# Editing a minibinder against ribonuclease P protein

The binder covers a stretch of exposed strands and flanking helices, rich in lysine and arginine, on the ribonuclease P protein component from Alphaproteobacteria.

Target: MDIQTIKKRRDFLKGNNAPYAAMPSVVVQSYLRTDEVVKTDDSIMMGITCSKKVGNAVTRNRAKRRLREAGKIVLKGIGLKKTNYIFIARKAVTVKVRFTELCNDIEVGIKTIHEREAGQ

Starting binder, 86 residues: QKVPLYLSRPAFEVFKRVIPAEFYSAERNLFEIEGEGEGPIYEIEIPESAARNAEEYLRRIKLSPEDAKIFARILANIEINLPLLQ

This is the structural model for those sequences.
């Protein structure tokens, strides 16, 4: 319900230097928003990216739709406030994998990053 | 097995200075960014053995403090992803 969409290219590019976990069906990135100017924005934000190599426009749109739906489900359960999550489609697998496996990969990827970053 | 890396252009420029070219493949890809169009990301595949030796390669190169911070994030991501190889 409170999952917002990352809209700005700049915010996606911040993810390029962030922790990521490459799962079989999806690459997961996350980073905490630390911009003190936006102190009241504690939303969970989600963004989807897809390489041109994933396929034609139909294939890429299907991959993005699957990631959006799976991401919403997982983030409602484990998403952290003030955190941006970026899901990157993987060639062939994101569009074909069972939806439950896609959700599991997203969940494991997020937990891996959370545990690694929290432990240090 | 290969460790995948997803690097911005500035990060890839630092990566290239440290890791010998014979140890990786790289592809510049345009990624569709929902709502904002496209942006380039460099997709790198580096063998597990080279990934494990990355600090040794770094010792042979002097980096500015700024570039060293960039490479430290690359190393941290290698550490996150090595256990995930399948």
């Amino acid at each position: 319900m409170d999952i917002q969409t990352i809209k700005k290219r700049r915010d996606f590019l911040k993810g390029n230097n962030a922790p990521y976990a490459a799962m079989p069906s999806v690459v997961v990135q996350s980073y905490l928003r630390t911009d003190e100017v936006v102190k009241t924005d504690d939303s969970i934000m989600m963004g989807i990216t897809c390489s041109k190599k994933v396929g034609n426009a139909v294939t890429r749109n299907r991959a993005k739709r699957r990631l959006r739906e799976a991401g919403k489900i997982v983030l409602k359960g484990i998403g952290l406030k003030k955190t941006n999550y970026i899901f990157i489609a993987r060639k062939a697998v994101t569009v074909k994998v069972r939806f439950t496996e896609l959700c599991n990969d997203i969940e494991v990827g997020i937990k891996t990053i959370h545990e690694r970053e929290a432990g240090q | 097995q290969k460790v995948p890396l997803y690097l911005s252009r500035p990060a890839f420029e630092v990566f290239k200075r440290v890791i010998p070219a014979e140890f990786y493949s790289a592809e510049r890809n345009l990624f569709e960014i929902e709502g904002e169009g496209e942006g380039p990301i460099y997709e790198i595949e580096i063998p597990e053995s080279a990934a494990r030796n990355a600090e040794e390669y770094l010792r042979r190169i002097k980096l500015s403090p700024e570039d060293a911070k960039i490479f430290a994030r690359i190393l941290a991501n290698i550490e996150i992803n090595l256990p995930l190889l399948q």

All structures and binding effects here come from computation, not experiment. Each mutant is built on and compared with the template, the best design so far. Edited residues are the binder's; the partners they touch are the target's.

## F31L/E32D

In the binder's second strand, Phe31 packs against Thr49, Cys50, Ser51 and Ile88, while Glu32 forms salt bridges with Arg60 and Lys64. Would F31L/E32D be an upgrade for binding?

Prediction: Yes, an upgrade, and the new template. Leu31 packs only on Ser51; Asp32 keeps both bridges and the backbone pairing with Cys50. The shorter acid may fit better, though neither edit is isolated.

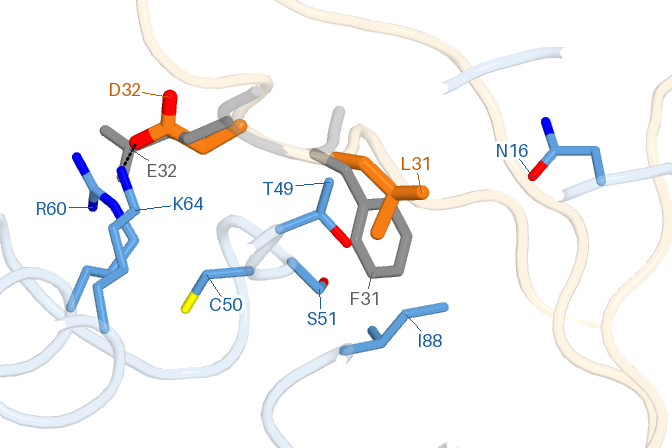
F31L/E32D near target Cys50, Ser51, Arg60 and Lys64, with old side chains gray, new ones orange and target residues blue. Here and below, any dashes link polar atoms that lie close in one sampled model; the discussion ignores those that don't recur across predictions.

## N29D/G39N

Asn29 grazes Ser51 and Lys53; Gly39, in the third strand, grazes Arg9 and Leu13. Is N29D/G39N worse at binding than the template?

Prediction: No, it is better, and becomes the template. Asp29 hydrogen-bonds to Ser51 and packs against Lys53, whose charge probably suits it. Asn39 rests on Leu13 and hydrogen-bonds to Asn16.

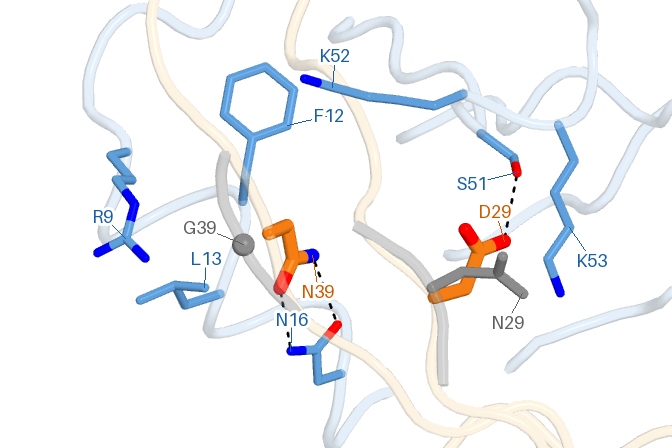
N29D/G39N near target Leu13, Asn16, Ser51 and Lys53.

## L31V/E38H

Leu31 now touches Thr49, Ser51 and Ile88, and loop residue Glu38 bridges to Lys52. Does L31V/E38H cost any binding?

Prediction: Yes, much is lost. Val31 meets Cys50 but not Ile88, and His38 packs on Lys52 without a salt bridge. Valine may be too short here.

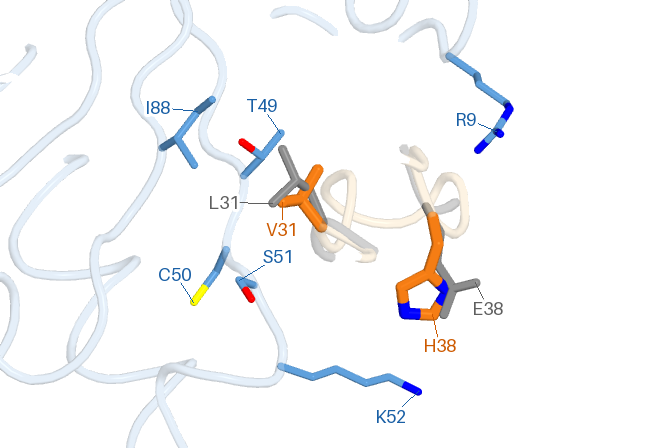
L31V/E38H near target Cys50, Lys52 and Ile88.

## R28A/E38S/E43Y/E79V

Arg28 brushes Lys53, while Glu38, Glu43 and Glu79 bridge to Lys52, Lys53 and Arg116, respectively. Would you expect R28A/E38S/E43Y/E79V to loosen the hold?

Prediction: Yes, greatly. No reliable bound structure emerges. Removing three acids facing a basic surface could contribute.

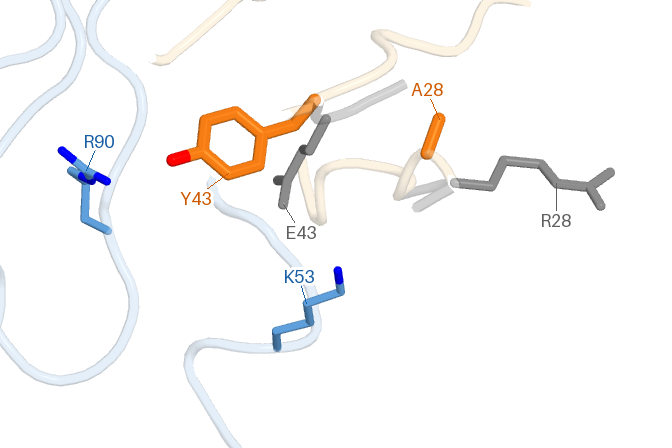
E43Y and R28A, overlaid on the earlier pose, near target Lys53 and Arg90.

## S8G/I80R

Loop residue Ser8 skims Asn16 and Asn17. Ile80, in the third helix, packs on Pro19, Ala21 and Arg116. Would S8G/I80R bind weaker or stronger?

Prediction: Much weaker, most likely. Gly8 still skims Asn16. Arg80 keeps Pro19 but trades its other partners for Thr112 and Ile113; its charge may be unwelcome on this largely nonpolar patch.

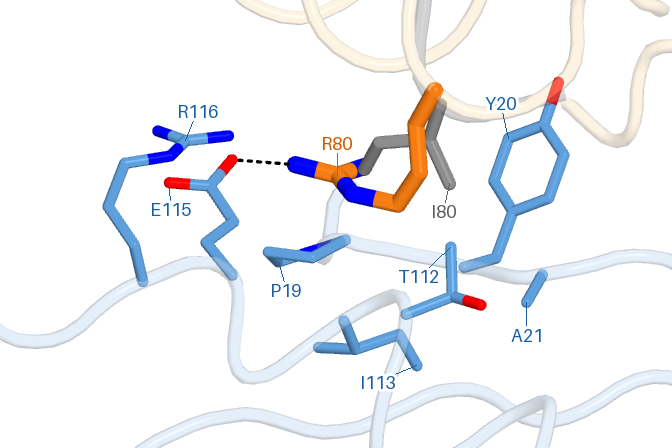
I80R near target Pro19, Ala21, Thr112, Ile113 and Arg116.

## E27N/L31R/E38G/E43S

Glu27 and Glu43 bridge to Lys53, Glu38 bridges to Lys52, and Leu31 touches Thr49, Ser51 and Ile88. Would E27N/L31R/E38G/E43S be an upgrade?

Prediction: Yes, and it becomes the template. Arg31 packs on Cys50 and Ile88, Gly38 retains a backbone bond to Arg9, and binder Arg28 gains one to Lys53. Better strand contact may outweigh the lost salt bridges, but no single edit can be credited.

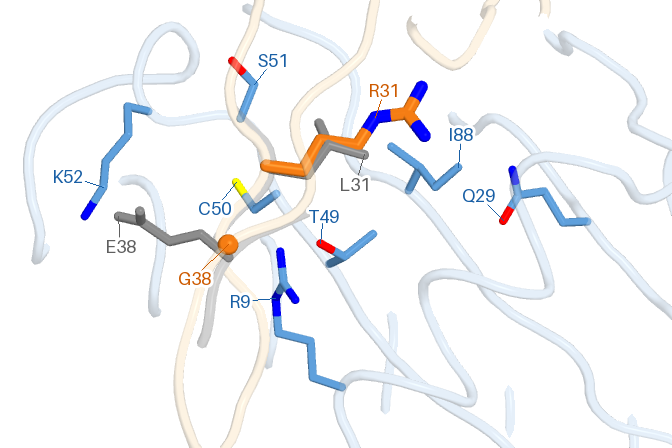
L31R and E38G near target Arg9, Cys50, Lys52 and Ile88.

## D29E/D32E/I33F/R73G

Asp29 bonds to Ser51, Asp32 grips Cys50, Arg60 and Lys64, and loop residue Ile33 touches Arg9 and Phe12. Helical Arg73 covers Asn17 and Pro19 and bridges to Glu117. Is D29E/D32E/I33F/R73G worse at binding?

Prediction: Yes, it is worse. Glu32 keeps its bridges and Phe33 adds contacts, but Glu29 loses Ser51 and Gly73 lets go entirely. Those losses plausibly dominate.

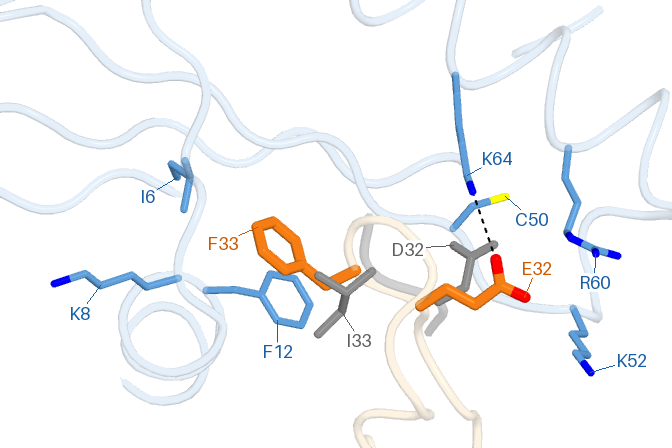
D32E and I33F near target Phe12, Cys50, Arg60 and Lys64.

## N27Q/E79Q

Asn27 only brushes Lys53, and Glu79 bridges to Arg116. Does N27Q/E79Q cost anything?

Prediction: No cost; binding roughly holds, and the template stays. Gln27 hydrogen-bonds to Lys53, and residue 79 bonds to Arg116 through its backbone. The bridge may be dispensable, or its loss offset.

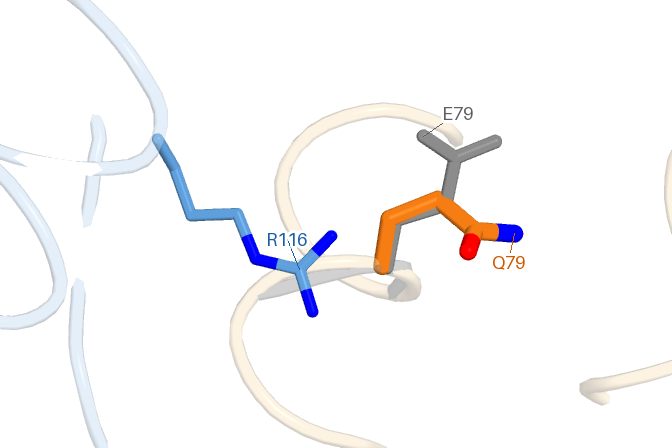
E79Q beside target Arg116.

## D29A/E36I

Asp29 contacts Ser51 and Lys53; loop residue Glu36 grazes Arg9. Should D29A/E36I loosen the hold?

Prediction: Yes, sharply. Ile36 gains packing on Lys7, Lys8, Arg9 and Phe12, but Ala29 has no lasting contact, and binder Asp32 loses its Arg60 bridge. Added nonpolar contact apparently cannot replace these polar links.

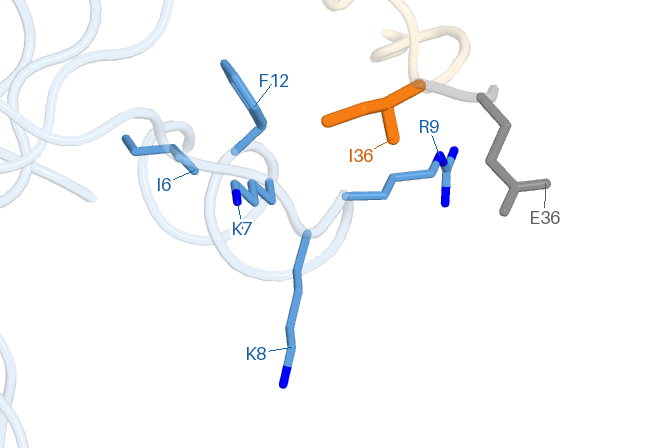
E36I near target Lys7, Lys8, Arg9 and Phe12.

## D32E/E36G

Asp32 pairs with Cys50 and bridges to Arg60 and Lys64, while Glu36 hardly reaches Arg9. Would D32E/E36G bind weaker or stronger?

Prediction: Probably neither, so the template is unchanged. Glu32 keeps Cys50 and Arg60, exchanging Lys64 for Lys52. Gly36 makes no stable contact. Either acid seems workable at 32.

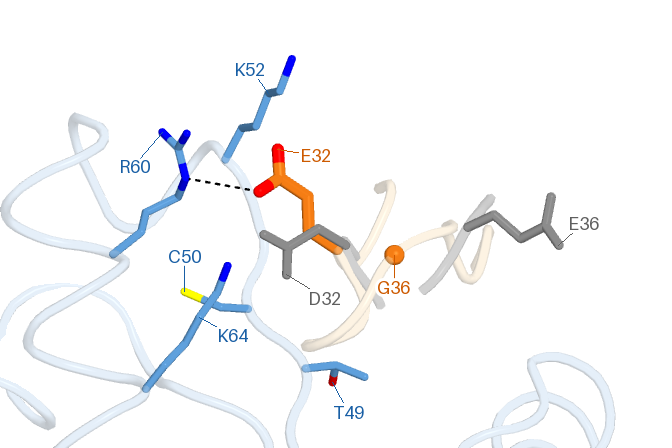
D32E/E36G near target Cys50, Lys52, Arg60 and Lys64.

## L5F/D32Y

Leu5, in the first strand, skims Tyr20; Asp32 engages Arg60 and Lys64. Would swapping in L5F/D32Y be an upgrade?

Prediction: No, a steep downgrade, with no dependable pose. A bulky, neutral tyrosine cannot form those salt bridges, a likely cause.

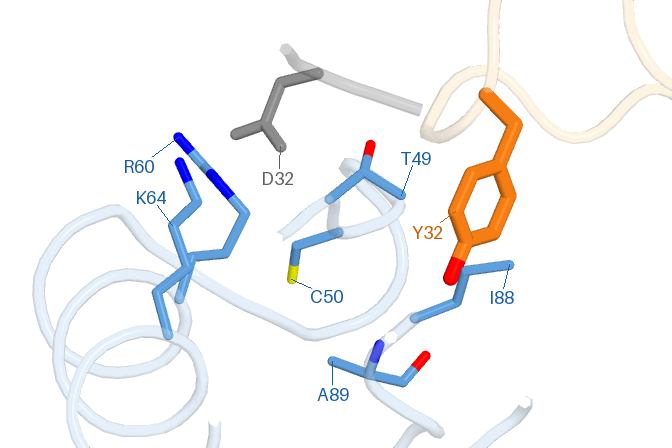
D32Y, overlaid on the earlier pose, near target Cys50, Arg60 and Lys64.

## Y6L/R73G

Tyr6 lies against Tyr20 and Val27; Arg73 reaches Asn17, Pro19 and Glu117. Is Y6L/R73G worse at binding?

Prediction: Yes, far worse. Leu6 keeps Tyr20 but misses Val27, and Gly73 again loses its partners. Both shortened residues may contribute.

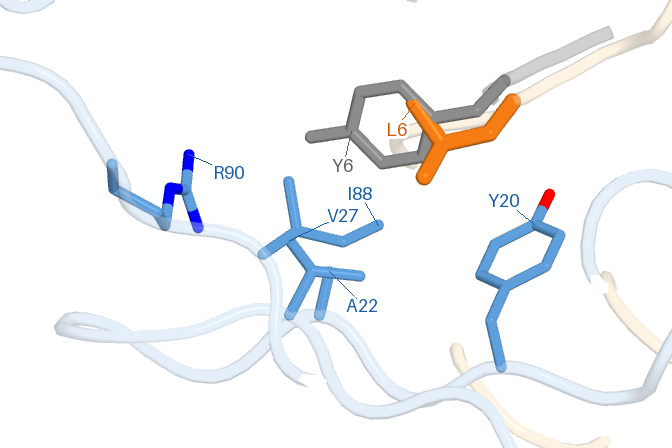
Y6L near target Tyr20, Ala22 and Val27.

## N27Q/D29H/L30Y/G37Q

Asn27 brushes Lys53, Asp29 bonds to Ser51, Leu30 pairs backbones with Lys52, and Gly37 grazes Arg9. Does N27Q/D29H/L30Y/G37Q cost binding?

Prediction: Yes, a great deal. Gln27 bonds to Lys53 and His29 keeps Ser51, but Tyr30 loses the backbone pairing and Gln37 merely skims Lys52. Disturbed strand pairing is a plausible explanation.

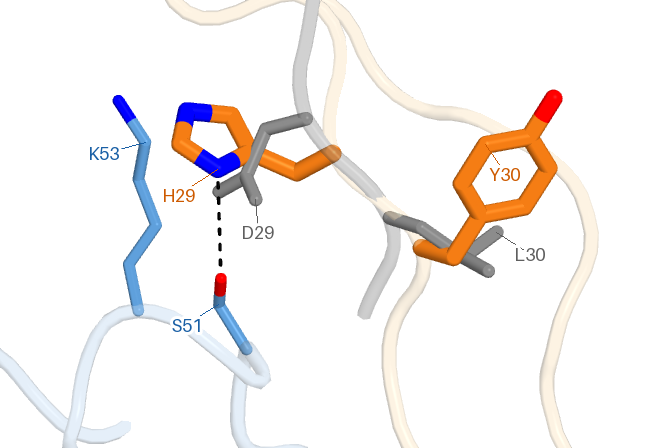
D29H and L30Y near target Ser51 and Lys53.

## L5V/N81K

Leu5 lightly touches Tyr20. Helical Asn81 hydrogen-bonds to the backbone of Tyr20 and Ala22. Would you expect L5V/N81K to loosen the hold?

Prediction: Yes, severely, leaving the placement uncertain. Asparagine's amide both donates and accepts hydrogen bonds; lysine probably cannot reproduce that fit.

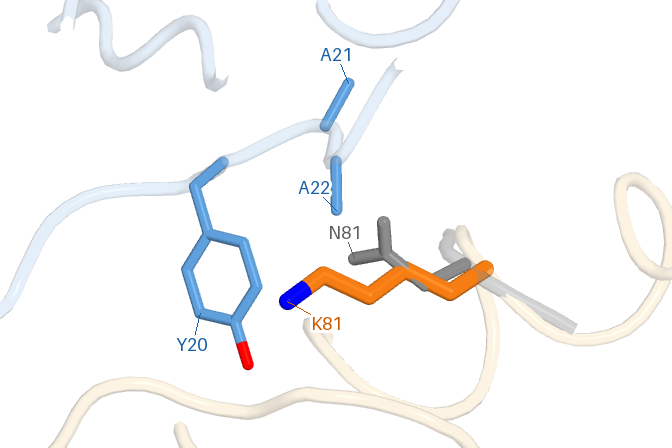
N81K, overlaid on the earlier pose, near target Tyr20, Ala21 and Ala22.

## R31F/N77G

Arg31 packs on Cys50 and Ile88; helical Asn77 bonds to the backbone of Ala18 and Tyr20. Would R31F/N77G bind weaker or stronger?

Prediction: Much weaker, with no trustworthy pose. The starting design accommodates Phe31, so suspicion falls on Gly77, which lacks the amide and may destabilize the helix.

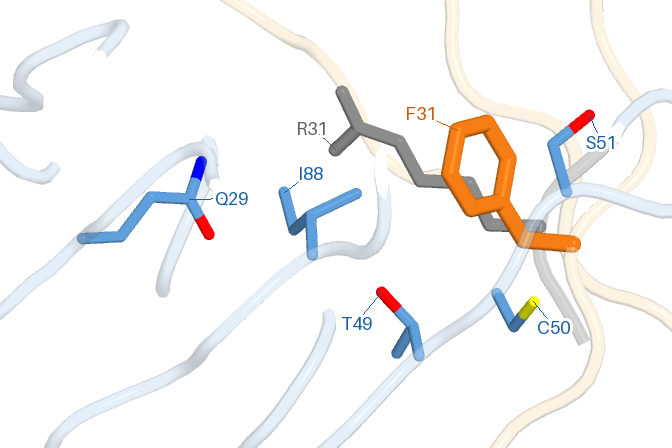
R31F near target Thr49, Cys50, Ser51 and Ile88.

## R28L/D29E/L30E/R31I

Together, Arg28, Asp29, Leu30 and Arg31 run along target Cys50 to Lys53 and reach Ile88. Would R28L/D29E/L30E/R31I be an upgrade?

Prediction: No, a large downgrade. Glu30 preserves the Lys52 pairing, but Leu28 and Glu29 lose their hydrogen bonds. Ile31, like valine earlier, misses Ile88. These losses probably add up.

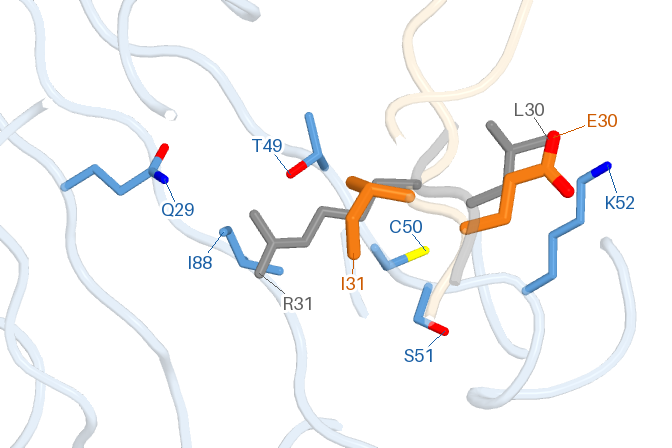
R31I and L30E near target Cys50, Lys52 and Ile88.

## L5F/D29E/N39I/L84A

Leu5 skims Tyr20, Asp29 bonds to Ser51, and Asn39 bonds to Asn16. Helical Leu84 covers Ala21, Met23 and Thr112. Is L5F/D29E/N39I/L84A worse at binding?

Prediction: Yes, far worse. Phe5 packs on Tyr20, Glu29 adds a Lys53 bridge, and Ile39 spreads onto Arg9 and Phe12. Losing the Asn16 bond and the packing at 84 may outweigh these gains.

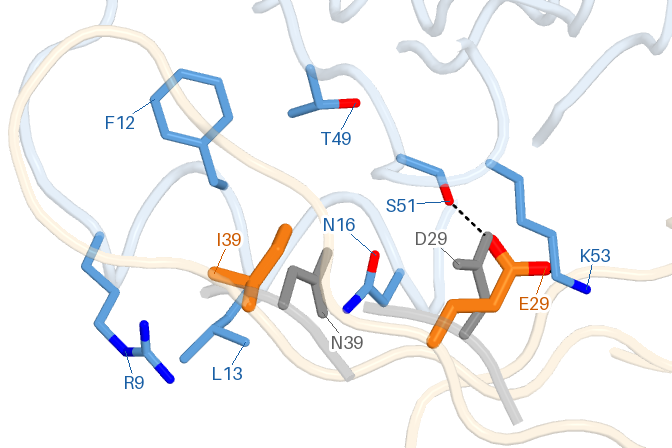
N39I and D29E near target Phe12, Leu13, Asn16 and Lys53.

## What this target wants

The best design carries E27N/N29D/F31R/E32D/E38G/G39N/E43S and is predicted to bind far better than the start, in a confidently modelled pose.

Final binder: QKVPLYLSRPAFEVFKRVIPAEFYSANRDLRDIEGEGGNPIYSIEIPESAARNAEEYLRRIKLSPEDAKIFARILANIEINLPLLQ

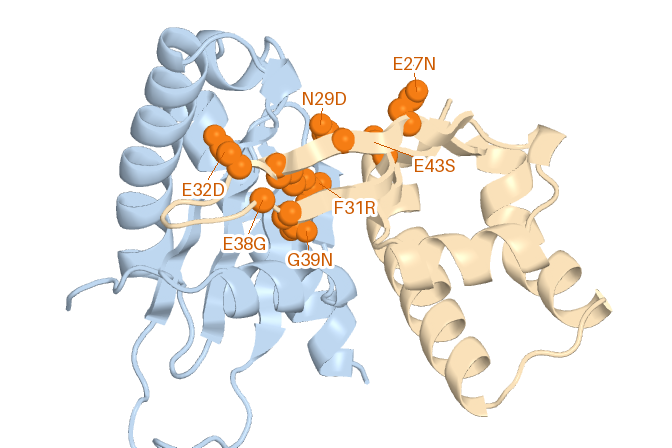
The final complex, with the target pale blue, the binder pale orange and changed side chains as orange spheres.

Because edits come in groups, advice on single positions is inferred. Along the binder's second strand, the predictions favor intact backbone pairing with target Cys50 and Lys52, aspartate at 29, a side chain at 31 that reaches Ile88, as arginine does, and an acid at 32 facing Arg60. Binder Asn39 adds a hydrogen bond to target Asn16, and binder Tyr6 packs on target Tyr20 and Val27.

On the binder's third helix, they favor Arg73 opposite target Glu117, asparagines at 77 and 81 to bond with the target's backbone, and nonpolar Ile80 and Leu84 over target Ala21.

The predictions argue against stripping these side chains back, or placing β-branched residues at 31, aromatics at 30 or 32, or positive charge at 80 or 81. Although the target is basic, the binder's acids at 27, 36, 38, 43 and 79 appear replaceable in some combinations, so acid placement seems to matter more than total charge.